The target was the chaperone modulatory protein CbpM from Burkholderiales.

Target sequence: MIATVLKSFPMDDSVLLSLQDIMRGCAQPETWVIELVQAGILEPLPAQAASPSEWRFASQALFTARAAWRLQHDLGVNLEGAALALDLISQLAELRAKLVRAGIEND

Starting nanobody (VHH), numbered sequentially: EVQLVESGGGLVQAGGSLRLSCAASGSTLGIRRRGWYRQAPGKQRVVVASILKDGIIEYSNSVKGRFTISRDNAKNTVYLQMNSLKPEDTAVYYCWLRRAFGEEYWGQGTQVTVSS

The predicted pose of the binder on its target:
Amino acid sequence: MIATVLKSFPMDDSVLLSLQDIMRGCAQPETWVIELVQAGILEPLPAQAASPSEWRFASQALFTARAAWRLQHDLGVNLEGAALALDLISQLAELRAKLVRAGIEND
Amino acid sequence: EVQLVESGGGLVQAGGSLRLSCAASGSTLGIRRRGWYRQAPGKQRVVVASILKDGIIEYSNSVKGRFTISRDNAKNTVYLQMNSLKPEDTAVYYCWLRRAFGEEYWGQGTQVTVSS
Repeated sequence: MIATVLKSFPMDDSVLLSLQDIMRGCAQPETWVIELVQAGILEPLPAQAASPSEWRFASQALFTARAAWRLQHDLGVNLEGAALALDLISQLAELRAKLVRAGIEND
Repeated sequence: EVQLVESGGGLVQAGGSLRLSCAASGSTLGIRRRGWYRQAPGKQRVVVASILKDGIIEYSNSVKGRFTISRDNAKNTVYLQMNSLKPEDTAVYYCWLRRAFGEEYWGQGTQVTVSS
């Protein structure tokens, strides 16, 4: 339901977030955002940036970063645990989508 | 594990076109990014184009407007359409894929040679 409200824009019109946008949206310092990238929680553009100041992120990156923060704060997991949890959640969503397409599972 | 197989490389004259393909087999869950790198003789391997899971596409400045990356999720395949080729595009082109935790997978590489 929530996913159907957020439409992707054409590639050329995508709104990209800066490192500072992520910092502000999570109320966290630069070092924390760098750790999210190093842990593989966030995927920056370009793939081969010379410095974090060149990084840009898809708009859903803010949602992912906030989820990582909540896992660290609400559940007390370290960053590596948050990365694992987020990856498993994403993989479950992928599998559910495949099952729905095959007519095995609803919702 | 994931296996990546490139095809479509070869020799072409300047101004010509080539289309590279990269089929992925094995487990493809959790793919976060895939694309193409190239390595010219004596140079570092550099990104050419990539596509994120959500569909956002990146091109290096040297190929923007000439190359197009696309994907066919049903076939687990990524394509690189290379138009208006220049001798400077001569390199080994590698298909590349990244999953969680920094897991990266590379194809064997396919040679693209652009003669003047």

All structures and effects on binding were computational predictions, not measurements.

## Mutant 1

For p.Asp54Tyr, much weaker binding was computed than for the starting nanobody, the initial reference. In CDR2, Asp54 had only grazed target Ala58 and Gln60. With tyrosine, the nanobody could not be placed reliably, suggesting that this site tolerated either the ring or the loss of charge poorly.

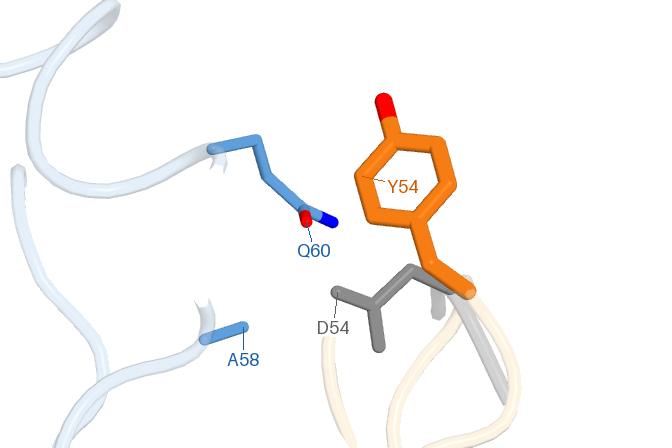
p.Asp54Tyr overlaid on the reference pose near target Ala58 and Gln60, with the old side chain gray, the new one orange and target residues blue. Dashes in these pictures mark polar contacts in a single prediction; the description keeps to bonds found in a majority of the models.

## Mutant 2

The pair p.Arg33Trp + p.Asp54Tyr was predicted to be a major setback. In CDR1, Arg33 had formed a salt bridge with target Glu43, hydrogen-bonded to the Pro44 backbone and packed against Ala47. Tryptophan could not supply that charge, but Tyr54 alone had already produced the same lack of a dependable pose.

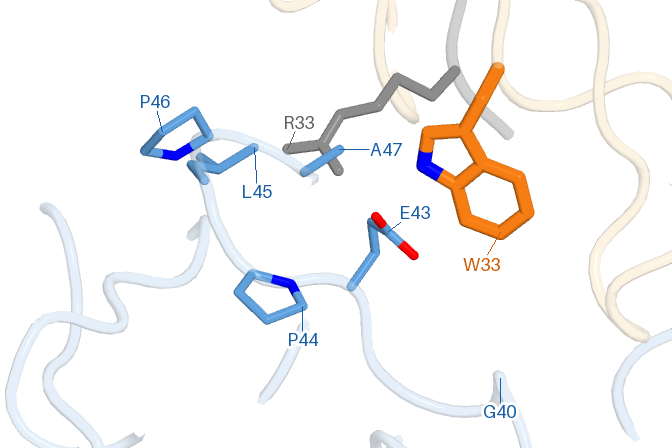
p.Arg33Trp beside target Glu43, Pro44 and Ala47.

## Mutant 3

As modelled, p.Asp54Tyr + p.Gly55Trp made binding much weaker. Gly55 in CDR2 had made no persistent target contact, and tryptophan there did not rescue the Tyr54 mutant. The pose remained uncertain, as did the effect of Trp55 itself.

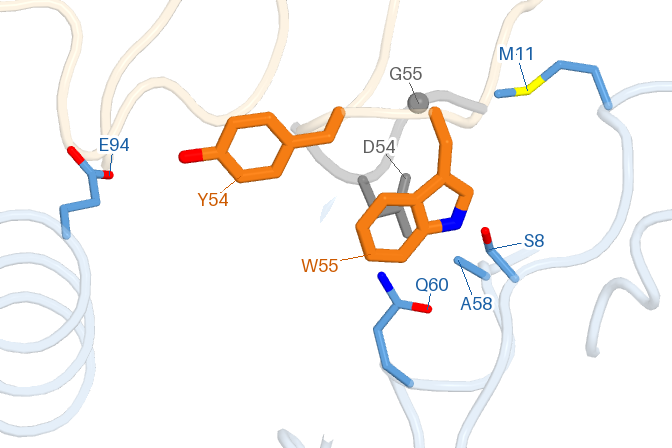
p.Asp54Tyr + p.Gly55Trp overlaid on the reference pose, with target Met11, Ala58 and Gln60.

## Mutant 4

For p.Ile57Phe, predicted binding was essentially unchanged, and the reference was kept. Neither side chain at this CDR2 position engaged the target consistently. Neighbouring nanobody Glu58 gained packing against target Leu45, without evident benefit.

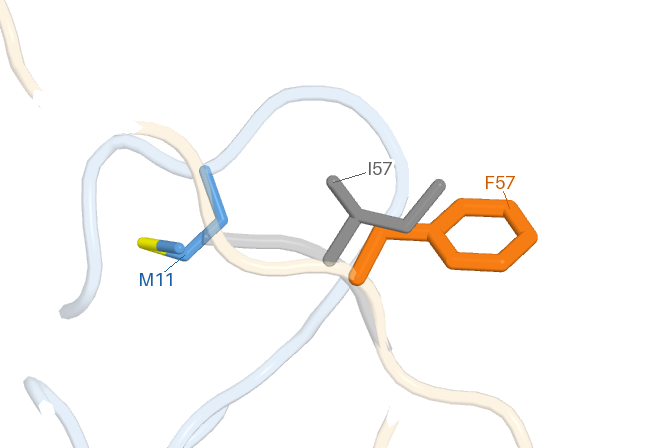
p.Ile57Phe shown with target Met11.

## Mutant 5

With p.Gly30Asp + p.Arg33Phe, predicted binding suffered severely, and no reliable complex emerged. The backbone of CDR1 Gly30 had hydrogen-bonded to target Glu94, which aspartate might repel. Phenylalanine also removed the charge that had paired with target Glu43. Either substitution could have been responsible.

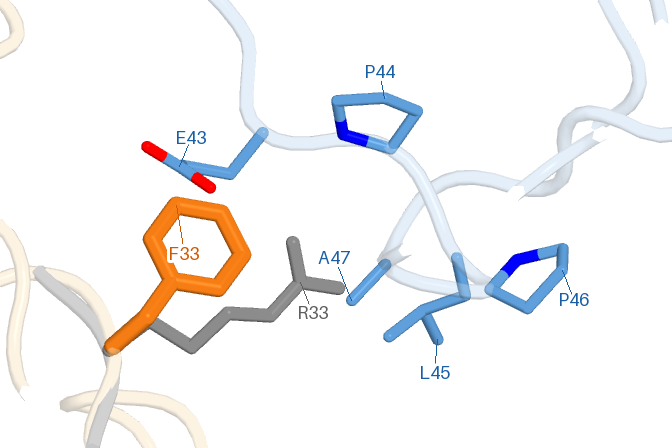
p.Arg33Phe overlaid on the reference pose beside target Glu43 through Ala47.

## Mutant 6

Tighter binding was computed for p.Phe101Met, which became the reference. In CDR3, Phe101 had rested against Ala83, Leu84 and Asp87 of a target helix. Methionine kept the two nonpolar contacts, while nanobody Arg32 lost its salt bridge to target Asp87. These contacts did not explain the gain, although a flexible hydrophobic chain may have fitted the helix better than a rigid ring.

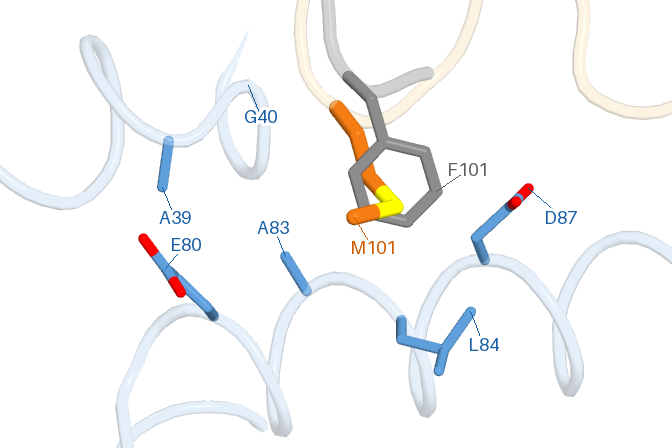
p.Phe101Met beside target Ala83, Leu84 and Asp87.

## Mutant 7

The substitution p.Arg33Met was a large predicted setback. Methionine could reproduce neither arginine's salt bridge to target Glu43 nor its hydrogen bond to the Pro44 backbone. The pose became uncertain, suggesting that this particular reference depended on those polar contacts.

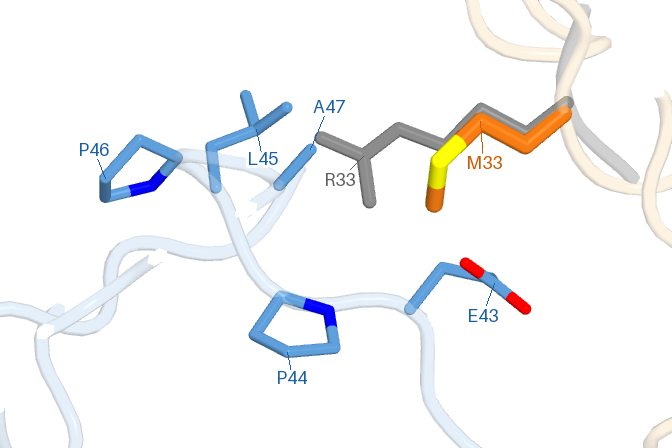
p.Arg33Met overlaid on the reference pose near target Glu43, Pro44 and Ala47.

## Mutant 8

According to the prediction, p.Lys53His + p.Met101Phe weakened binding. In CDR2, Lys53 had hydrogen-bonded to target Ser90 and formed a salt bridge with Glu94; the shorter, mostly neutral histidine scarcely reached either. Phe101 restored contact with target Asp87 but reversed a favorable substitution, so both changes may have contributed.

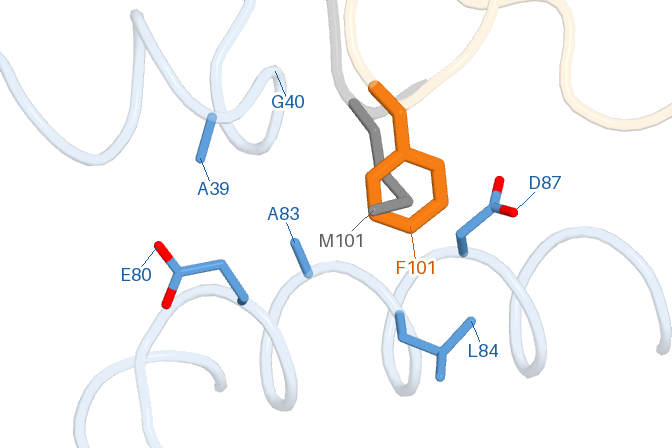
p.Met101Phe beside target Ala83, Leu84 and Asp87.

## Mutant 9

For p.Leu29Met, computed binding roughly matched the reference, which was retained. Both CDR1 side chains lay against Gln91, Glu94 and Leu95 on the target, whose helical surface apparently accepted either similarly sized hydrophobic residue.

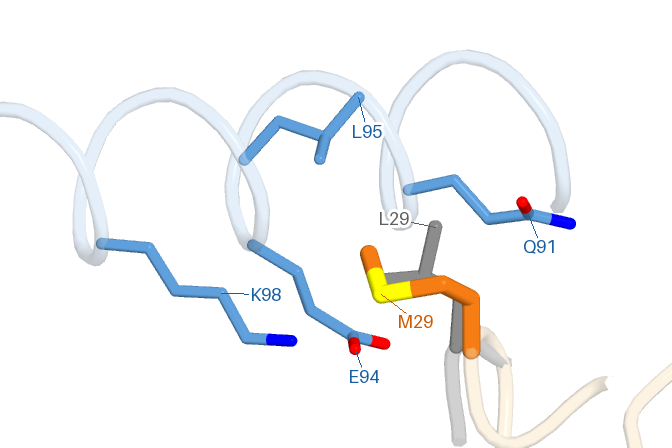
p.Leu29Met with target Gln91, Glu94 and Leu95.

## Mutant 10

With p.Glu58Tyr + p.Ala100Leu, modelled binding deteriorated sharply. Glu58 in CDR2 had packed against target Pro46, and Ala100 in CDR3 against target Asp87. Extra bulk may have crowded either site, but no trustworthy pose was available to show this.

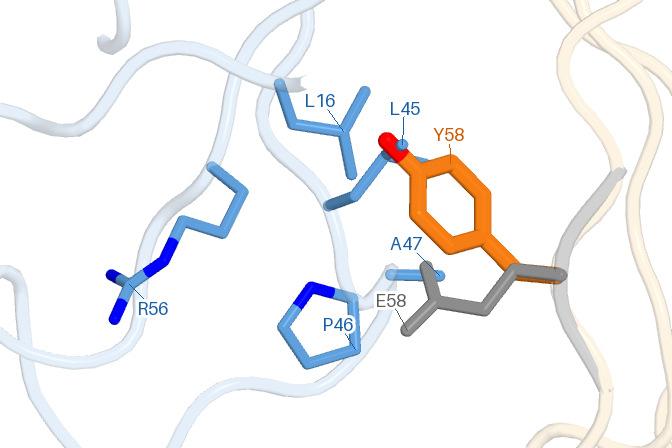
p.Glu58Tyr overlaid on the reference pose near target Leu45, Pro46 and Ala47.

## Mutant 11

Far weaker binding was computed for p.Arg32Tyr + p.Met101Glu, with no well-defined complex. In CDR1, Arg32 had hydrogen-bonded to the target backbone at Gly40 and Ile41 and packed against Glu43. Tyrosine may have disrupted these contacts, while Glu101 would have set a charge against nonpolar target Ala83 and Leu84. Their effects were not separated.

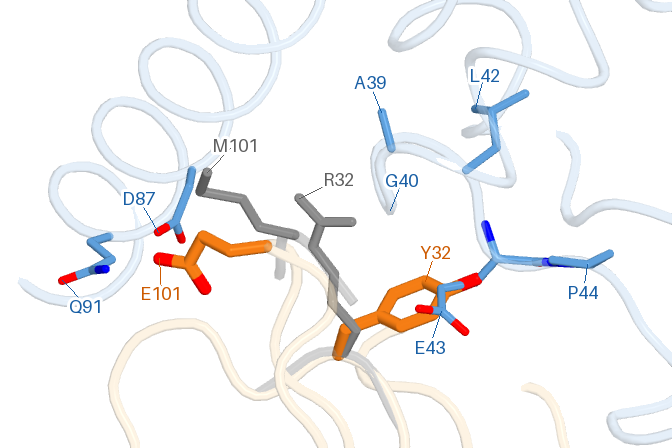
p.Arg32Tyr + p.Met101Glu overlaid on the reference pose, with target Gly40, Glu43 and Asp87.

## Mutant 12

The pair p.Leu29Asp + p.Gly30Tyr was expected to be a severe setback. Asp29 lost leucine's packing against target Gln91, Glu94 and Leu95. Tyr30 lost the backbone hydrogen bond to target Glu94 and only brushed Asp87, Leu88 and Gln91. The nanobody shifted, and its Lys53 lost its bonds to target Ser90 and Glu94. New contacts with target loop residues Gly40, Glu43 and Leu45 apparently could not offset the losses along the helix.

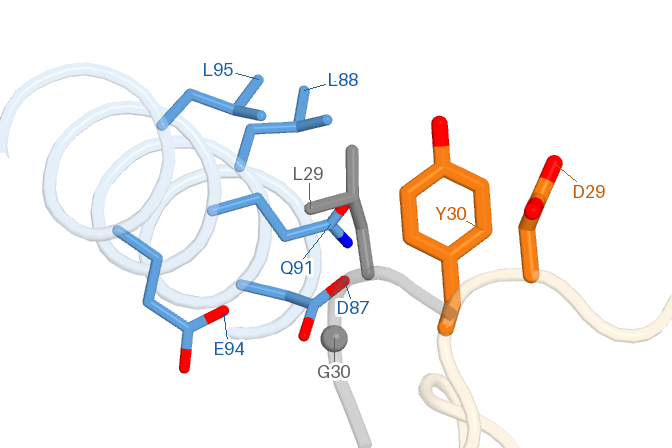
p.Leu29Asp + p.Gly30Tyr with target Asp87, Gln91, Glu94 and Leu95.

## Mutant 13

As modelled, p.Asp54Glu + p.Glu58Asp made binding stronger, and both were carried forward. Whereas Asp54 had only grazed target Ala58, the longer Glu54 packed against Ala58 and Gln60. The shorter Asp58 kept contact with target Pro46 and added a hydrogen bond to the Ala47 backbone. Charge was conserved, pointing to better-matched side-chain length at one or both sites.

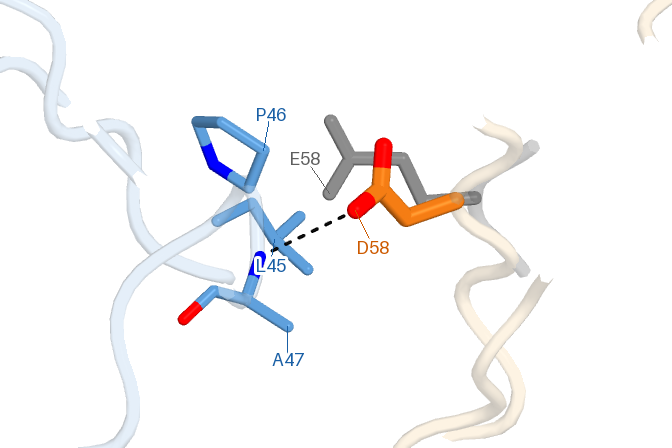
p.Glu58Asp beside target Leu45, Pro46 and Ala47.

## Mutant 14

For p.Ile31Lys + p.Met101Phe, predicted binding fell far below the reference. In CDR1, Ile31 had lightly touched target Glu94, whereas lysine found no steady partner. Nanobody Gly30 and Lys53 both lost their bonds to that glutamate, although Arg32 gained a salt bridge to target Asp87 and Asp58 gained packing against target Leu45. Phe101 still contacted target Ala83 and Leu84 but had been less favorable before, so Lys31 could not be blamed alone.

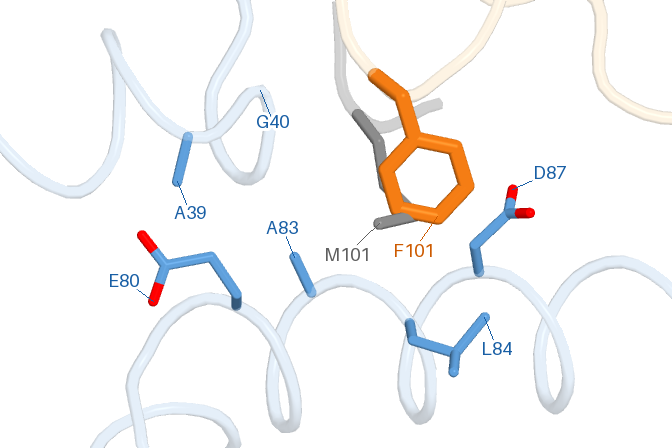
p.Met101Phe with target Ala83, Leu84 and Asp87.

## Mutant 15

With p.Arg33Met + p.Gly102Lys, predicted binding improved, giving a new reference. Met33 exchanged arginine's polar bonds for packing against target Glu43, Leu45 and Ala47. In CDR3, Gly102 had only skimmed target Ala39 and Gly40; lysine hydrogen-bonded to the target Val37 backbone and lay against Gln38 and Gly40. Nanobody Leu52, Asp58 and Trp96 gained packing along the target loop, while Val47 and Arg98 lost some.

Because Met33 alone had fared badly in mutant 7, its effect appeared to depend on context. Lys102 may have compensated with a new anchor and a replacement positive charge, although the intervening substitutions at nanobody positions 54 and 58 could also have mattered.

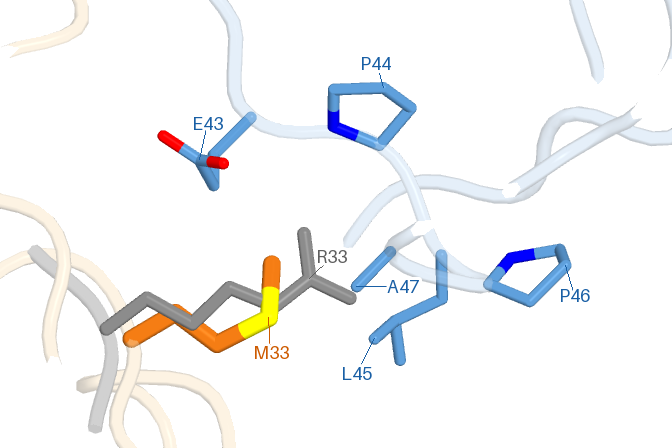
p.Arg33Met beside target Glu43, Leu45 and Ala47.

## Mutant 16

Much weaker binding was computed for p.Arg32Asn + p.Leu52Arg. Asn32 hydrogen-bonded to target Glu43 but gave up arginine's salt bridge to Asp87 and hydrogen bond to Ser90. In CDR2, Leu52 had packed against target Glu43 and Leu45; arginine bonded to the Glu43 backbone and contacted Leu45 and Ala58. Nanobody Met33 traded target Leu45 and Ala47 for Pro46, and framework Tyr37 lost target Gln48, although Val47 gained packing. The new contacts presumably did not make up for those lost.

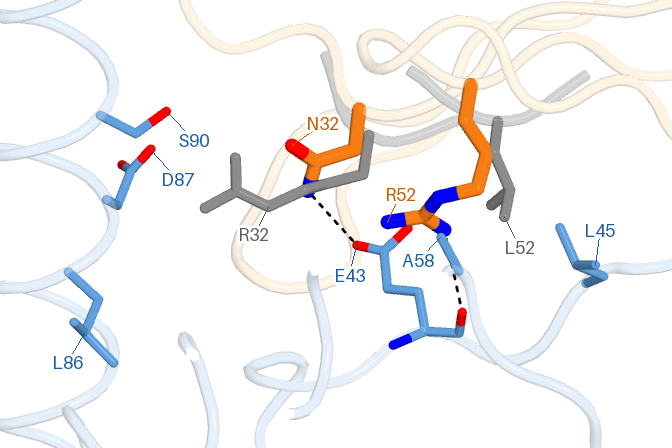
p.Arg32Asn + p.Leu52Arg with target Glu43, Leu45, Asp87 and Ser90.

## Final design and target preferences

Mutant 15 was the best design and was predicted to bind far better than the starting nanobody. It carried p.Arg33Met + p.Asp54Glu + p.Glu58Asp + p.Phe101Met + p.Gly102Lys.

Final sequence: EVQLVESGGGLVQAGGSLRLSCAASGSTLGIRMRGWYRQAPGKQRVVVASILKEGIIDYSNSVKGRFTISRDNAKNTVYLQMNSLKPEDTAVYYCWLRRAMKEEYWGQGTQVTVSS

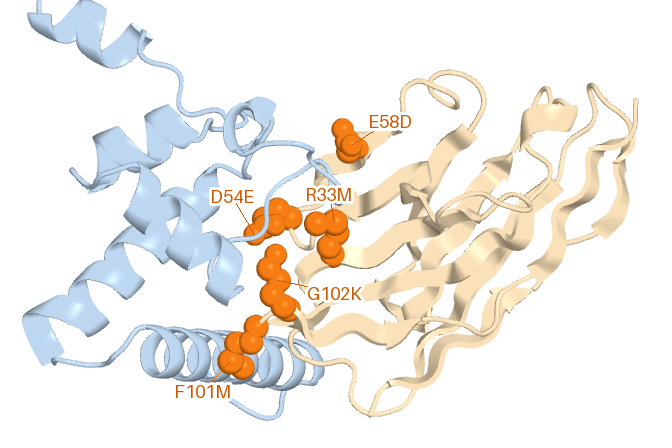
The final complex, with the target pale blue, the nanobody pale orange and substituted side chains as orange spheres.

Along the target's helical surface from Ala83 to Leu95, the predictions favored a nanobody with leucine or methionine at 29, methionine at 101, small residues at 30 and 100, and basic Arg32 and Lys53 near target Asp87, Ser90 and Glu94.

At the target loop from Glu43 to Gln48, they favored packing by nanobody Leu52 and Asp58, with Arg98 pairing with target Glu43 and framework Tyr37, Arg45 and Val47 holding target Gln48. Position 33 suited arginine, or methionine when accompanied by Glu54, Asp58 and Lys102. In that combination, Glu54 reached target Ala58 and Gln60, and Lys102 the target Val37 backbone.

The predictions argued most directly against Tyr54, Phe101 and uncompensated loss of Arg33 in the nanobody. Acidic residues at 29, 30 or 101, aromatic residues at 30, 32, 33 or 58, and replacement of Ile31, Arg32, Leu52, Lys53 or Ala100 also appeared best avoided, although that evidence came only from paired substitutions.